# Antibody Fv design against a DUF3343 domain-containing protein

An arginine in a surface loop, long, flexible and positively charged, is the most distinctive residue of this site on a DUF3343 domain-containing protein from Actinomycetota. The rest of the site spans loops, strands and helices, and the binder is an antibody Fv with a heavy and a light chain. All structures and binding outcomes here come from a model, and none has been measured.

Target sequence, possibly one domain of the protein: MNESNCYVILFDSTHQALSGEKALKEGGIKHAVINTPREFSVDCGISLRVEPHLKDDAVSALDAGGVMHAGVEPYRSRWK

Starting Fv: VH: QVQLQESGPGLVKPSQTLSLTCTVSAYSITSRDPWNWIRQHPGKGLEWIGYINDKGKTYYNPSLKSRVTISRDTSKNQFSLKLSSVTAADTAVYYCARYSYSDDGPSWGQGTTLTVSS VL: DIQMTQSPSSLSASVGDRVTITCRASQNIYFQLAWYQQKPGKVPKPLIYSASSLQSGVPSRFSGSGSGTDFTLTISSLQPEDVATYFCHQLLLKPFTFGAGTKLELK

Predicted complex (target, then binder):
């Protein structure tokens, strides 16, 4: 069992990440903007973090907003 | 601990192509992080030229895009800058740098001066 | 392009003073901001990354704060060796851009 406590939404570009943040905000989905964790190899320095119970809602909000993403990965965050 | 060192000709004639190389030690250029070129004109601010990422993809400042090429040689752990059709406006100190998305922050080379002189 | 506006462009301060330098981004850059120190004839030295994280080997009198569009570099007690030009640098959107610099001198 991994010790993950959140999900990280990854993007291929900063423009996609900004659109994603807007989509989550407009959808009322609690999230945080974080530095992309070193273990993920994408060309965007920021990612979105969500609590596990919000993962499906977050993906739905991105889909509804037409926002492309590069993956949604389990992650262990120390930030509350 | 990562170290970067620029090398190049120092002096280039107008209209020629400048070629600079950054040699990286204690860290692989195929590791995650962008490998950047930055320049600083005499008495002026800093200008980001572009980078090559760990997968070899390049991104350039639009102000220079038509004249700049960044490439790498992973076998030598080096990345390079070519700037074509140089003029006096290209006289600057050129730096290579590793930008970091992690806790170790960025690392810069010592810089190399390029003078464009007729 | 994201414009980075530094204030002030220059300042003079005495040893022991608290010095504050600001940087404003033309749009939200979250925490994607770095501070650099540059002495004449030297390479820019990283001080702060991710808006507030202190680079290894940098004295604790340096600190960074802010997020979004407004950022601050603070020197809690100015030392003679802190005479330099300070630059902010955004790393959110390409082309990555620098502030024009703040020249800090001793009074």
């Amino acid at each position: 069992m991994n010790e993950s406590n959140c999900y990280v939404i990854l993007f291929d570009s900063t423009h996609q990440a900004l659109s994603g943040e807007k989509a989550l905000k407009e959808g009322g989905i609690k999230h945080a903007v974080i530095n992309t964790p070193r273990e993920f190899s994408v060309d965007c320095g920021i990612s979105l973090r969500v609590e596990p119970h919000l993962k499906d809602d977050a993906v739905s909000a991105l889909d509804a907003g037409g926002v492309m993403h590069a993956g949604v990965e389990p992650y262990r965050s120390r930030w509350k | 601990q990562v170290q970067l060192q620029e090398s190049g000709p120092g002096l280039v004639k107008p209209s020629q192509t400048l070629s600079l190389t950054c040699t990286v030690s204690a860290y692989s250029i195929t590791s995650r992080d962008p490998w950047n070129w930055i320049r600083q004109h005499p008495g002026k601010g800093l200008e980001w030229i572009g980078y090559i990422n760990d997968k070899g993809k390049t991104y350039y400042n639009p102000s220079l895009k038509s004249r700049v090429t960044i490439s790498r040689d992973t076998s030598k752990n080096q990345f390079s800058l070519k700037l074509s059709s140089v003029t006096a406006a290209d006289t600057a100190v050129y730096y290579c740098a590793r930008y970091s998305y992690s806790d170790d922050g960025p690392s810069w080379g010592q810089g190399t001066t390029l003078t464009v002189s007729s | 392009d994201i414009q980075m506006t530094q204030s002030p462009s220059s300042l003079s301060a005495s040893v022991g003073d608290r010095v504050t330098i600001t940087c404003r981004a033309s749009q939200n850059i979250y925490f994607q901001l770095a501070w650099y120190q540059q002495k004449p004839g030297k390479v820019p030295k990283p001080l702060i990354y991710s808006a507030s994280s202190l680079q290894s080997g940098v004295p604790s009198r340096f600190s960074g704060s802010g997020s979004g569009t407004d950022f601050t570099l603070t020197i809690s007690s100015l030392q003679p060796e802190d005479v330099a030009t300070y630059f902010c640098h955004q790393l959110l959107l390409k082309p990555f851009t620098f502030g024009a610099g703040t020249k800090l001198e001793l009074k």

Numbering is sequential along each chain and follows no antibody scheme. Each mutant is built on the running best, initially the starting Fv, and compared with it.

## 1. Heavy R32G / light L93M

Heavy R32G / light L93M is predicted to be neutral. In CDR-H1, heavy Arg32 lies against target Arg38 and hydrogen bonds to the backbone of target Phe40, while glycine makes no lasting contact. In CDR-L3, light Met93 keeps the leucine's contact with target Thr14 but loses target His15. The lost contacts seem dispensable, unless the two mutations offset each other. Neither is kept.

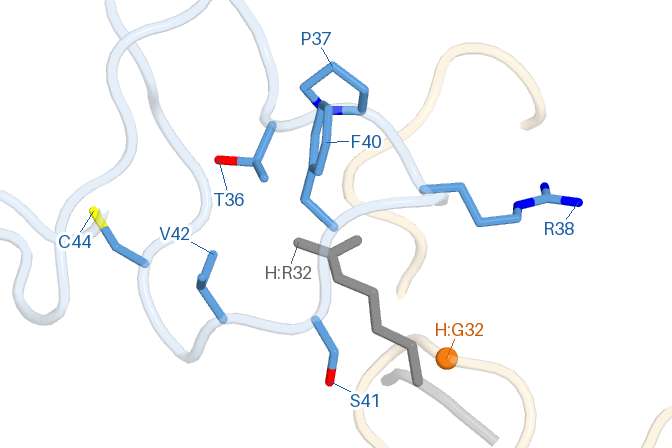
Heavy R32G near target Arg38 and Phe40, with the old side chain gray, the new one orange and target residues blue. In every panel, a dashed line is a polar contact in that particular model; a bond that most other predictions lack is treated as absent in the text.

## 2. Heavy K55E

Heavy K55E is expected to hurt badly. Heavy Lys55, in CDR-H2, only grazes target Ser41, yet with glutamate the model cannot place the Fv reliably. So light a contact does not explain the result. Charge may, since the same target loop carries Glu39 and Asp43, which could repel an added carboxylate. The lysine stays.

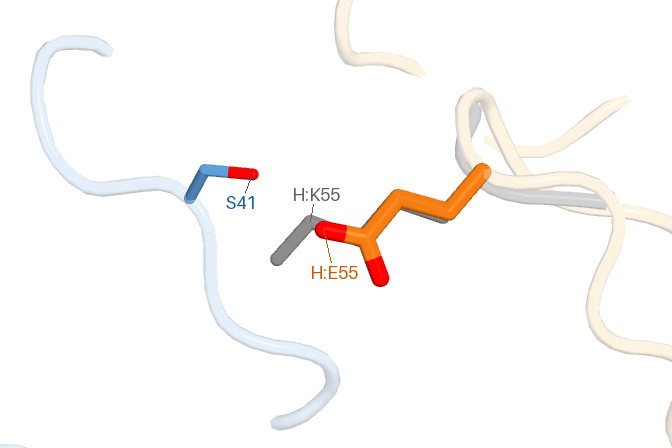
Heavy K55E beside target Ser41, with the mutant laid onto the earlier design's pose.

## 3. Heavy S100G / light K94H

The calculation strongly disfavors heavy S100G / light K94H. Heavy Ser100 (CDR-H3) brushes target Arg38, light Lys94 (CDR-L3) brushes target Asp43, and the mutant has no dependable binding geometry. Glycine may loosen its loop, and the mostly uncharged histidine may give up an attraction to the aspartate. The two effects cannot be separated, and both mutations are dropped.

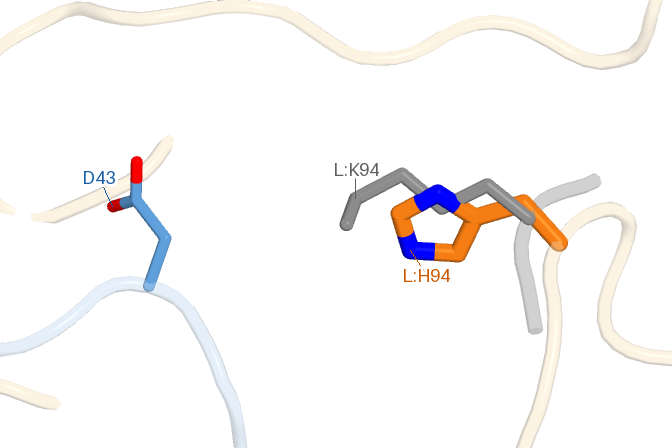
Light K94H next to target Asp43.

## 4. Heavy D54V

With heavy D54V, the modelled interaction is about as strong as before. Heavy Asp54 (CDR-H2) has no persistent contact, and valine just reaches target Asp43. Elsewhere, heavy Tyr101 gains contact with target Asp43 and Cys44, including a hydrogen bond to the Asp43 backbone.

In exchange, heavy Asp33 loses its salt bridge to target Arg38, and hydrogen bonds break between heavy Tyr59 and target Asp43 and between light Leu92 and target Thr14. Gains and losses appear to cancel, and the running best is unchanged.

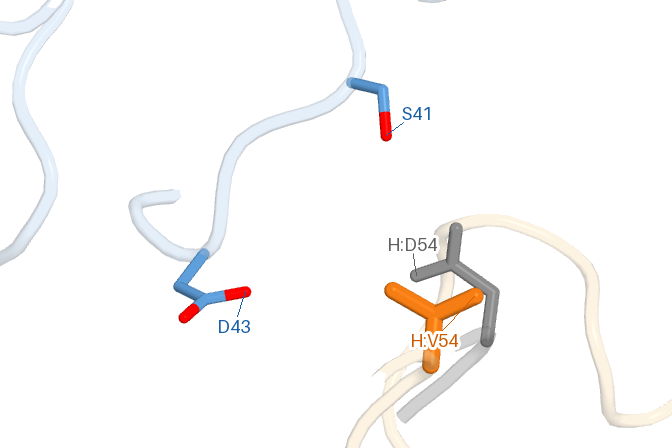
Heavy D54V with target Ser41 and Asp43.

## 5. Heavy R32E/Y59L

Heavy R32E/Y59L is predicted to destabilize the complex severely, and no credible docked arrangement remains. Heavy Arg32 had contacted target Arg38 and Phe40, while heavy Tyr59 (CDR-H2) had rested against target Asp43 and hydrogen bonded to it. Glutamate brings negative charge near target Glu39, and leucine has neither the ring nor the hydroxyl of tyrosine. Either could be responsible, and the pair is discarded.

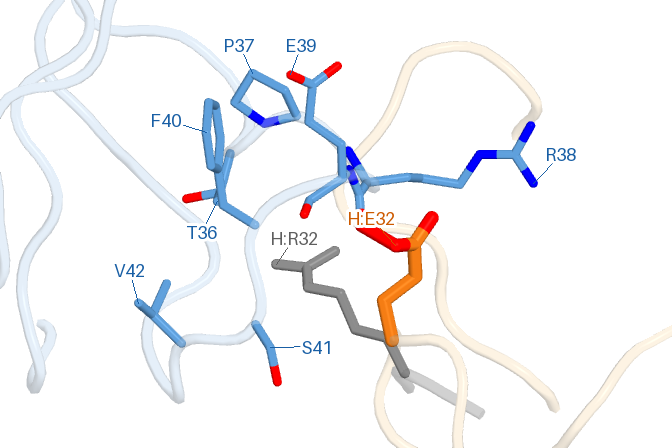
Heavy R32E beside the target loop from Thr36 to Val42.

## 6. Light F31S/L92Y

The modelled interaction gets much weaker with light F31S/L92Y. Light Phe31 (CDR-L1) covers target Val33 and Ile34. Light Leu92 (CDR-L3) sits against target Thr14 and Ile46, with a backbone hydrogen bond to the threonine. The mutant's position on the target is uncertain, but serine plausibly uncovers a hydrophobic patch and tyrosine may be too bulky for the leucine's place. Neither is tested alone or kept.

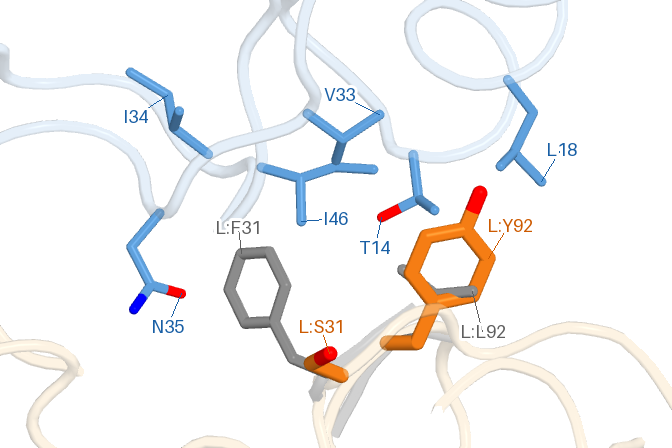
Light L92Y and F31S, laid onto the earlier design's pose, with target Thr14, Leu18, Val33, Ile34, Asn35 and Ile46.

## 7. Heavy Y27F/R32N

Heavy Y27F/R32N is expected to help. Heavy Phe27 (CDR-H1) lacks the tyrosine's hydrogen bond to target Arg38 and only skims that residue. Heavy Asn32 trades the arginine's bond to target Phe40 for hydrogen bonds to the backbone of target Arg38 and Glu39, and lies against target Arg38 and Ser41. Heavy Asp103 also gains a salt bridge to target Arg78.

A short, neutral amide may suit this exposed backbone while avoiding repulsion between arginines, though the credit belongs to the pair. This mutant becomes the running best.

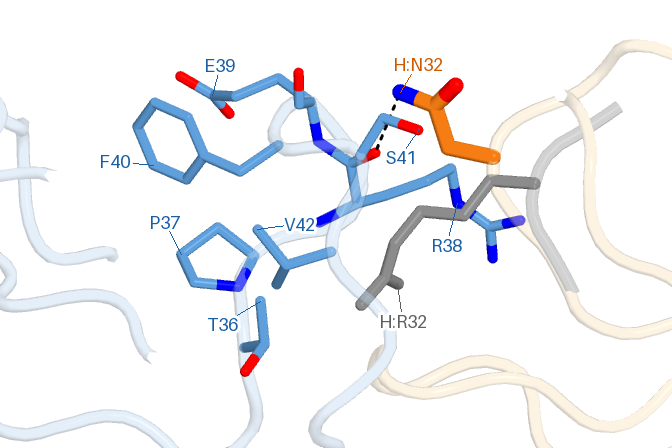
Heavy R32N along the target loop containing Arg38, Glu39, Phe40 and Ser41.

## 8. Heavy P34L

Heavy P34L is predicted to be deleterious. Neither proline nor leucine at this CDR-H1 position holds a contact with the target, so any effect is probably indirect. Heavy Lys55 gains a hydrogen bond to the backbone of target Ser41, while light Lys94 loses one to the backbone of target Asp43. Proline's rigid ring may help set the shape of CDR-H1, and it is retained.

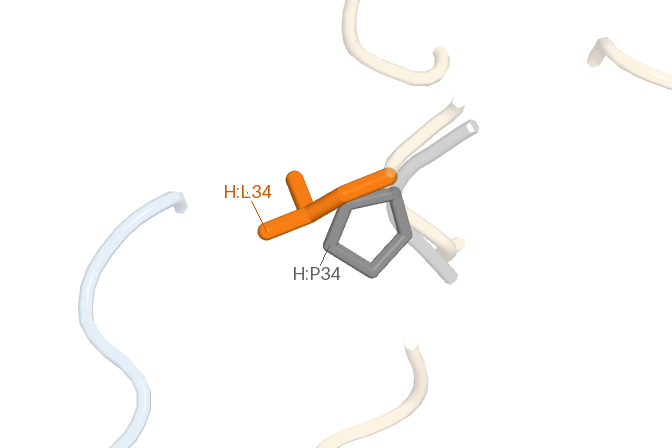
Heavy P34L, with no target residue close enough to be drawn.

## 9. Heavy S100G/Y101W

Heavy S100G/Y101W is disfavored by the calculation. In the running best, heavy Ser100 hydrogen bonds to target Arg38, which the glycine does not replace. Heavy Trp101 lies over target Gly45 as the tyrosine did, and heavy Lys55 picks up a hydrogen bond to target Ser41. Both mutants containing S100G fare worse, which hints that the serine matters, but each carries another mutation. Neither change is adopted.

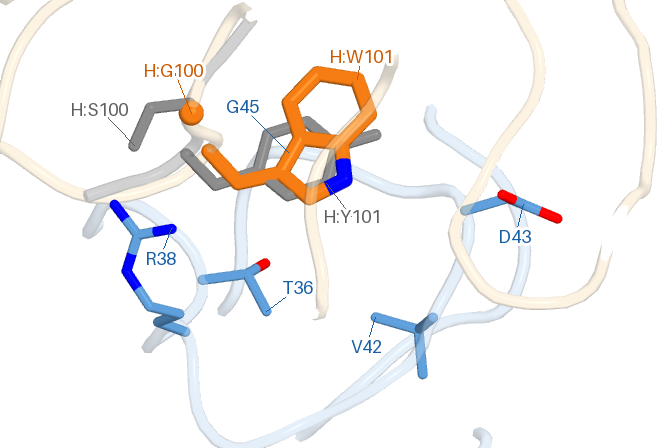
Heavy Y101W and S100G with target Thr36, Arg38, Val42, Asp43 and Gly45.

## 10. Light Q32M

Light Q32M makes little predicted difference. Light Gln32, in CDR-L1, hydrogen bonds to target Asn35 and leans on target Ile46. Methionine gives up the hydrogen bond but contacts both target Gly45 and Ile46. The extra nonpolar contact seems to pay for the lost polar one and no more, so glutamine remains for now.

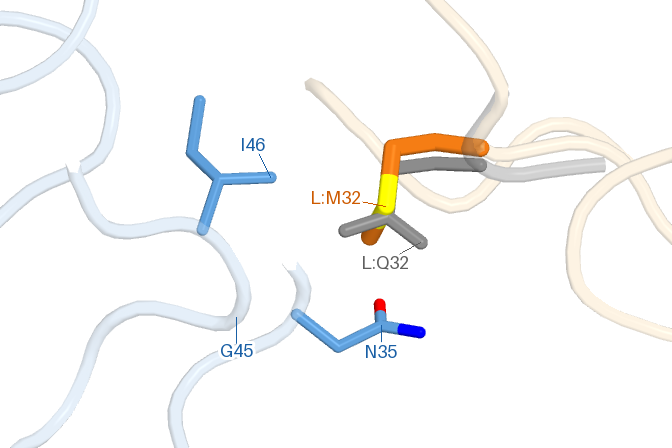
Light Q32M among target Asn35, Gly45 and Ile46.

## 11. Light Q32K

Light Q32K is predicted to stabilize the complex. Lysine keeps both the hydrogen bond to target Asn35 and the contact with target Ile46. Around target Asp43, heavy Tyr51 gains a hydrogen bond and light Lys94 loses its bond to the backbone.

Because its partners match those of glutamine, direct contacts alone do not explain the gain. Lysine may do well by combining a methionine-like nonpolar stem with a charged hydrogen bond donor. It joins the running best.

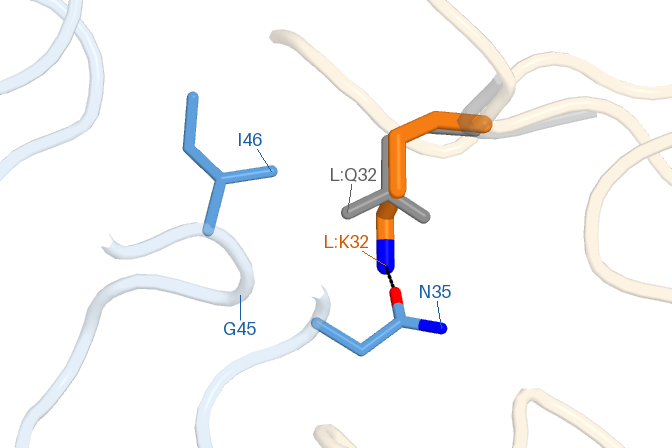
Light Q32K with target Asn35, Gly45 and Ile46.

## 12. Heavy S102G

The calculation is indifferent to heavy S102G. Heavy Ser102, in CDR-H3, rests against target Arg38, whereas glycine makes only glancing contact with target Asn35 and Arg38. Heavy Asn32 adds a hydrogen bond to the backbone of target Phe40, which may compensate. The serine looks replaceable, but it stays in the running best.

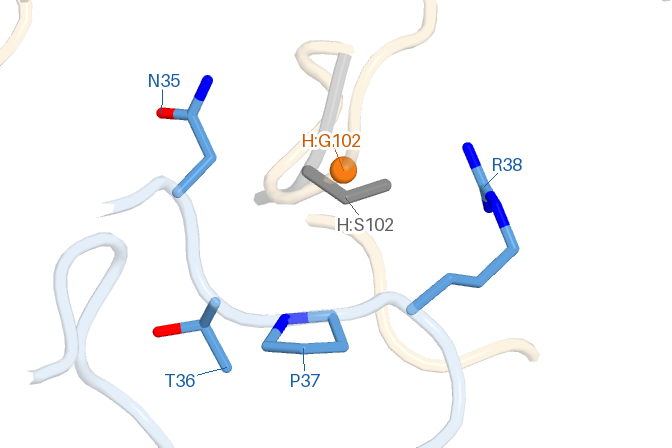
Heavy S102G beside target Asn35, Thr36, Pro37 and Arg38.

## 13. Light F31Y

Light F31Y is expected to hurt greatly. Light Phe31 lies across target Val33, Ile34 and Asn35, but tyrosine holds no stable contact with the target. New hydrogen bonds from heavy Asn32 to the target Phe40 backbone and from light Lys32 to the target Gly45 backbone do not make up for this. The added hydroxyl probably finds no room or no partner on this largely nonpolar strand. Phenylalanine is kept.

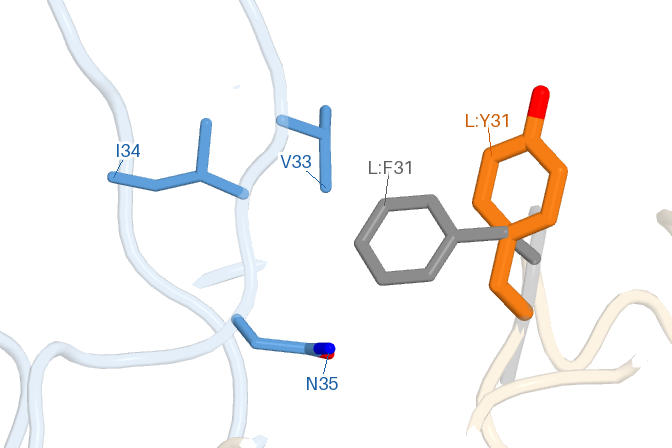
Light F31Y with target Val33, Ile34 and Asn35.

## 14. Heavy D33W/D103E

Heavy D33W/D103E is predicted to be neutral. Heavy Asp33 (CDR-H1) forms a salt bridge with target Arg38, and tryptophan lies against the arginine instead. Heavy Asp103 (CDR-H3) is at the fringe of the same arginine, while glutamate has no consistent contact. Heavy Ser102 also loses its contact there. An aromatic ring can interact well with a guanidinium group and may stand in for the salt bridge. The pair is not carried forward.

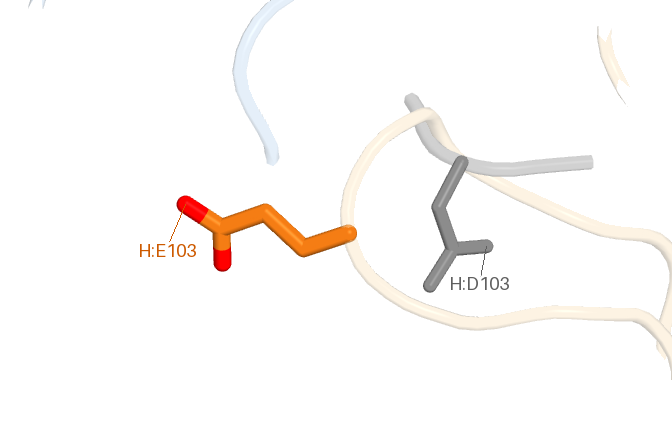
Heavy D103E, with the old binder laid onto the new pose and no target residue near enough to be drawn.

## 15. Heavy Y59F

Heavy Y59F leaves the modelled interaction essentially unchanged. Phenylalanine still sits against target Asp43, but the hydrogen bonds to that aspartate from heavy Tyr59 and heavy Tyr51 both disappear. They seem to add little, perhaps because water can replace them. The ring may matter more, although the mutant with Y59L also changed another position. Tyrosine stays.

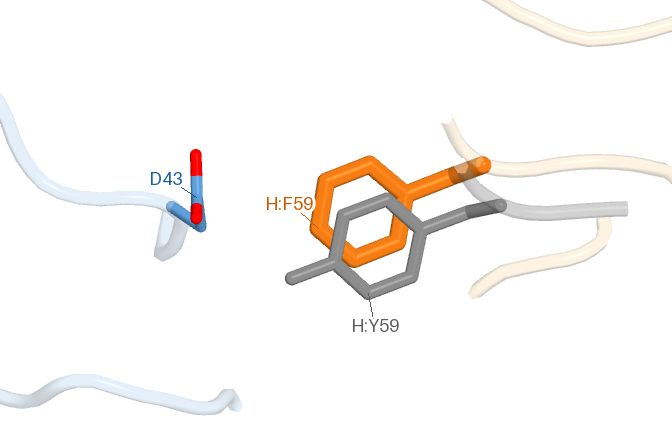
Heavy Y59F next to target Asp43.

## 16. Light Y30Q

Light Y30Q is predicted to be highly deleterious. Light Tyr30, in CDR-L1, nestles against target Leu18, Glu21 and Val33 and hydrogen bonds to the glutamate, bridging a helix and a strand. With glutamine, the model finds no convincing placement for the Fv. An amide can still donate a hydrogen bond, so the broad ring is the likelier loss. The mutation is rejected.

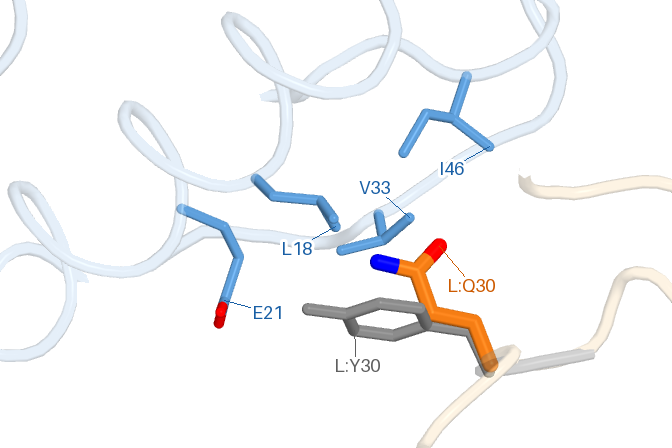
Light Y30Q, laid onto the earlier design's pose, with target Leu18, Glu21, Val33 and Ile46.

## 17. Heavy D104L / light L93M

Heavy D104L / light L93M is favored by the calculation. Heavy position 104, in CDR-H3, has no sustained target contact as either aspartate or leucine. Light Leu93 lies against target Thr14 and His15, while methionine only brushes target Thr14 and Leu18.

These contacts do not account for the gain. L93M was part of a neutral pair in mutant 1, so removing the charge at heavy 104 may contribute, but neither mutation is isolated. Both enter the running best.

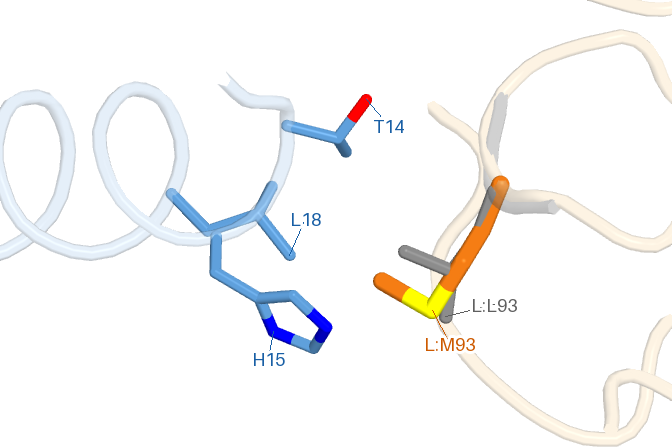
Light L93M with target Thr14, His15 and Leu18.

## 18. Heavy F27Y / light S53N

Heavy F27Y / light S53N is expected neither to help nor to hurt. Heavy Tyr27 restores the hydrogen bond to target Arg38, which phenylalanine only skims. Light position 53, in CDR-L2, makes no regular contact as serine or asparagine. The hydroxyl thus seems to count for little, which points tentatively to R32N as the source of the gain in mutant 7. The running best stands.

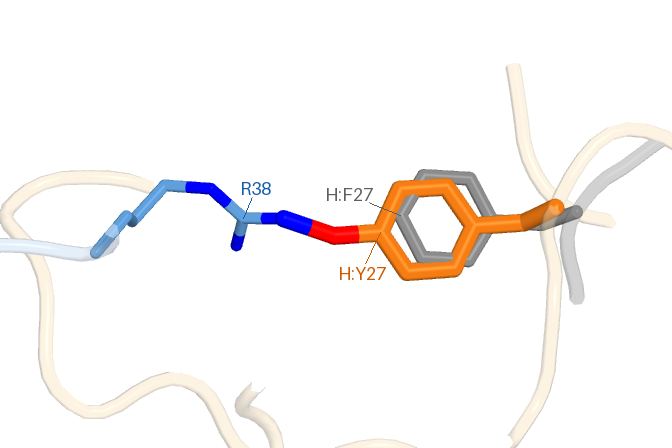
Heavy F27Y beside target Arg38.

## The best design

The best design is mutant 17, which carries heavy Y27F/R32N/D104L and light Q32K/L93M. It is predicted to bind far better than the starting Fv, with moderate confidence in the modelled interface.

Final Fv: VH: QVQLQESGPGLVKPSQTLSLTCTVSAFSITSNDPWNWIRQHPGKGLEWIGYINDKGKTYYNPSLKSRVTISRDTSKNQFSLKLSSVTAADTAVYYCARYSYSDLGPSWGQGTTLTVSS VL: DIQMTQSPSSLSASVGDRVTITCRASQNIYFKLAWYQQKPGKVPKPLIYSASSLQSGVPSRFSGSGSGTDFTLTISSLQPEDVATYFCHQLLMKPFTFGAGTKLELK

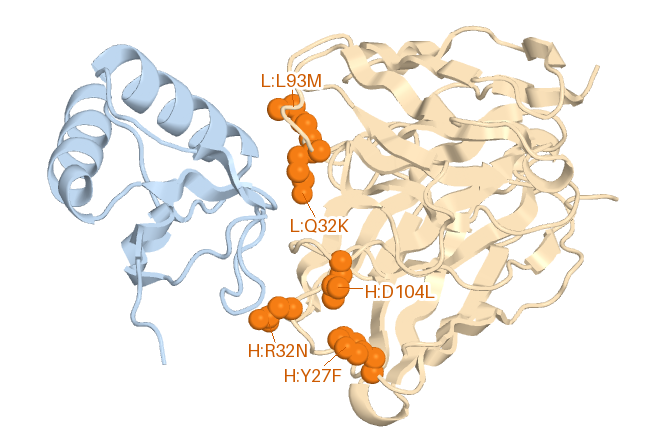
The final complex, with the target pale blue, the binder pale orange and side chains that differ from the start as orange spheres.

## What this target wants from a binder

On the light chain, the predictions favor aromatic rings over the target's nonpolar patch: Tyr30 against target Leu18, Glu21 and Val33, and Phe31 along target Val33 to Asn35. At light 32 they prefer lysine, which reaches both target Asn35 and Ile46. Light Ser50 also bonds to target Asn35, and light Leu92 spans target Thr14 and Ile46, though neither is varied alone.

The heavy chain holds the target loop from Arg38 to Gly45. The favored design has a small amide at heavy 32 for the loop's backbone, Asp33 paired with target Arg38, and aromatic residues at heavy 59 and 101 against target Asp43 and Gly45. Heavy Asn53 and Asp54 add hydrogen bonds to target Asp43 and Ser41. The hydroxyls at heavy 27, 59 and 102 appear optional.

The predictions argue against replacing the ring at light 30 with an amide, adding a hydroxyl to light Phe31, reversing the charge of heavy Lys55, or exchanging heavy Pro34 for leucine. Glycine at heavy 100 is also suspect, on evidence from paired mutations only.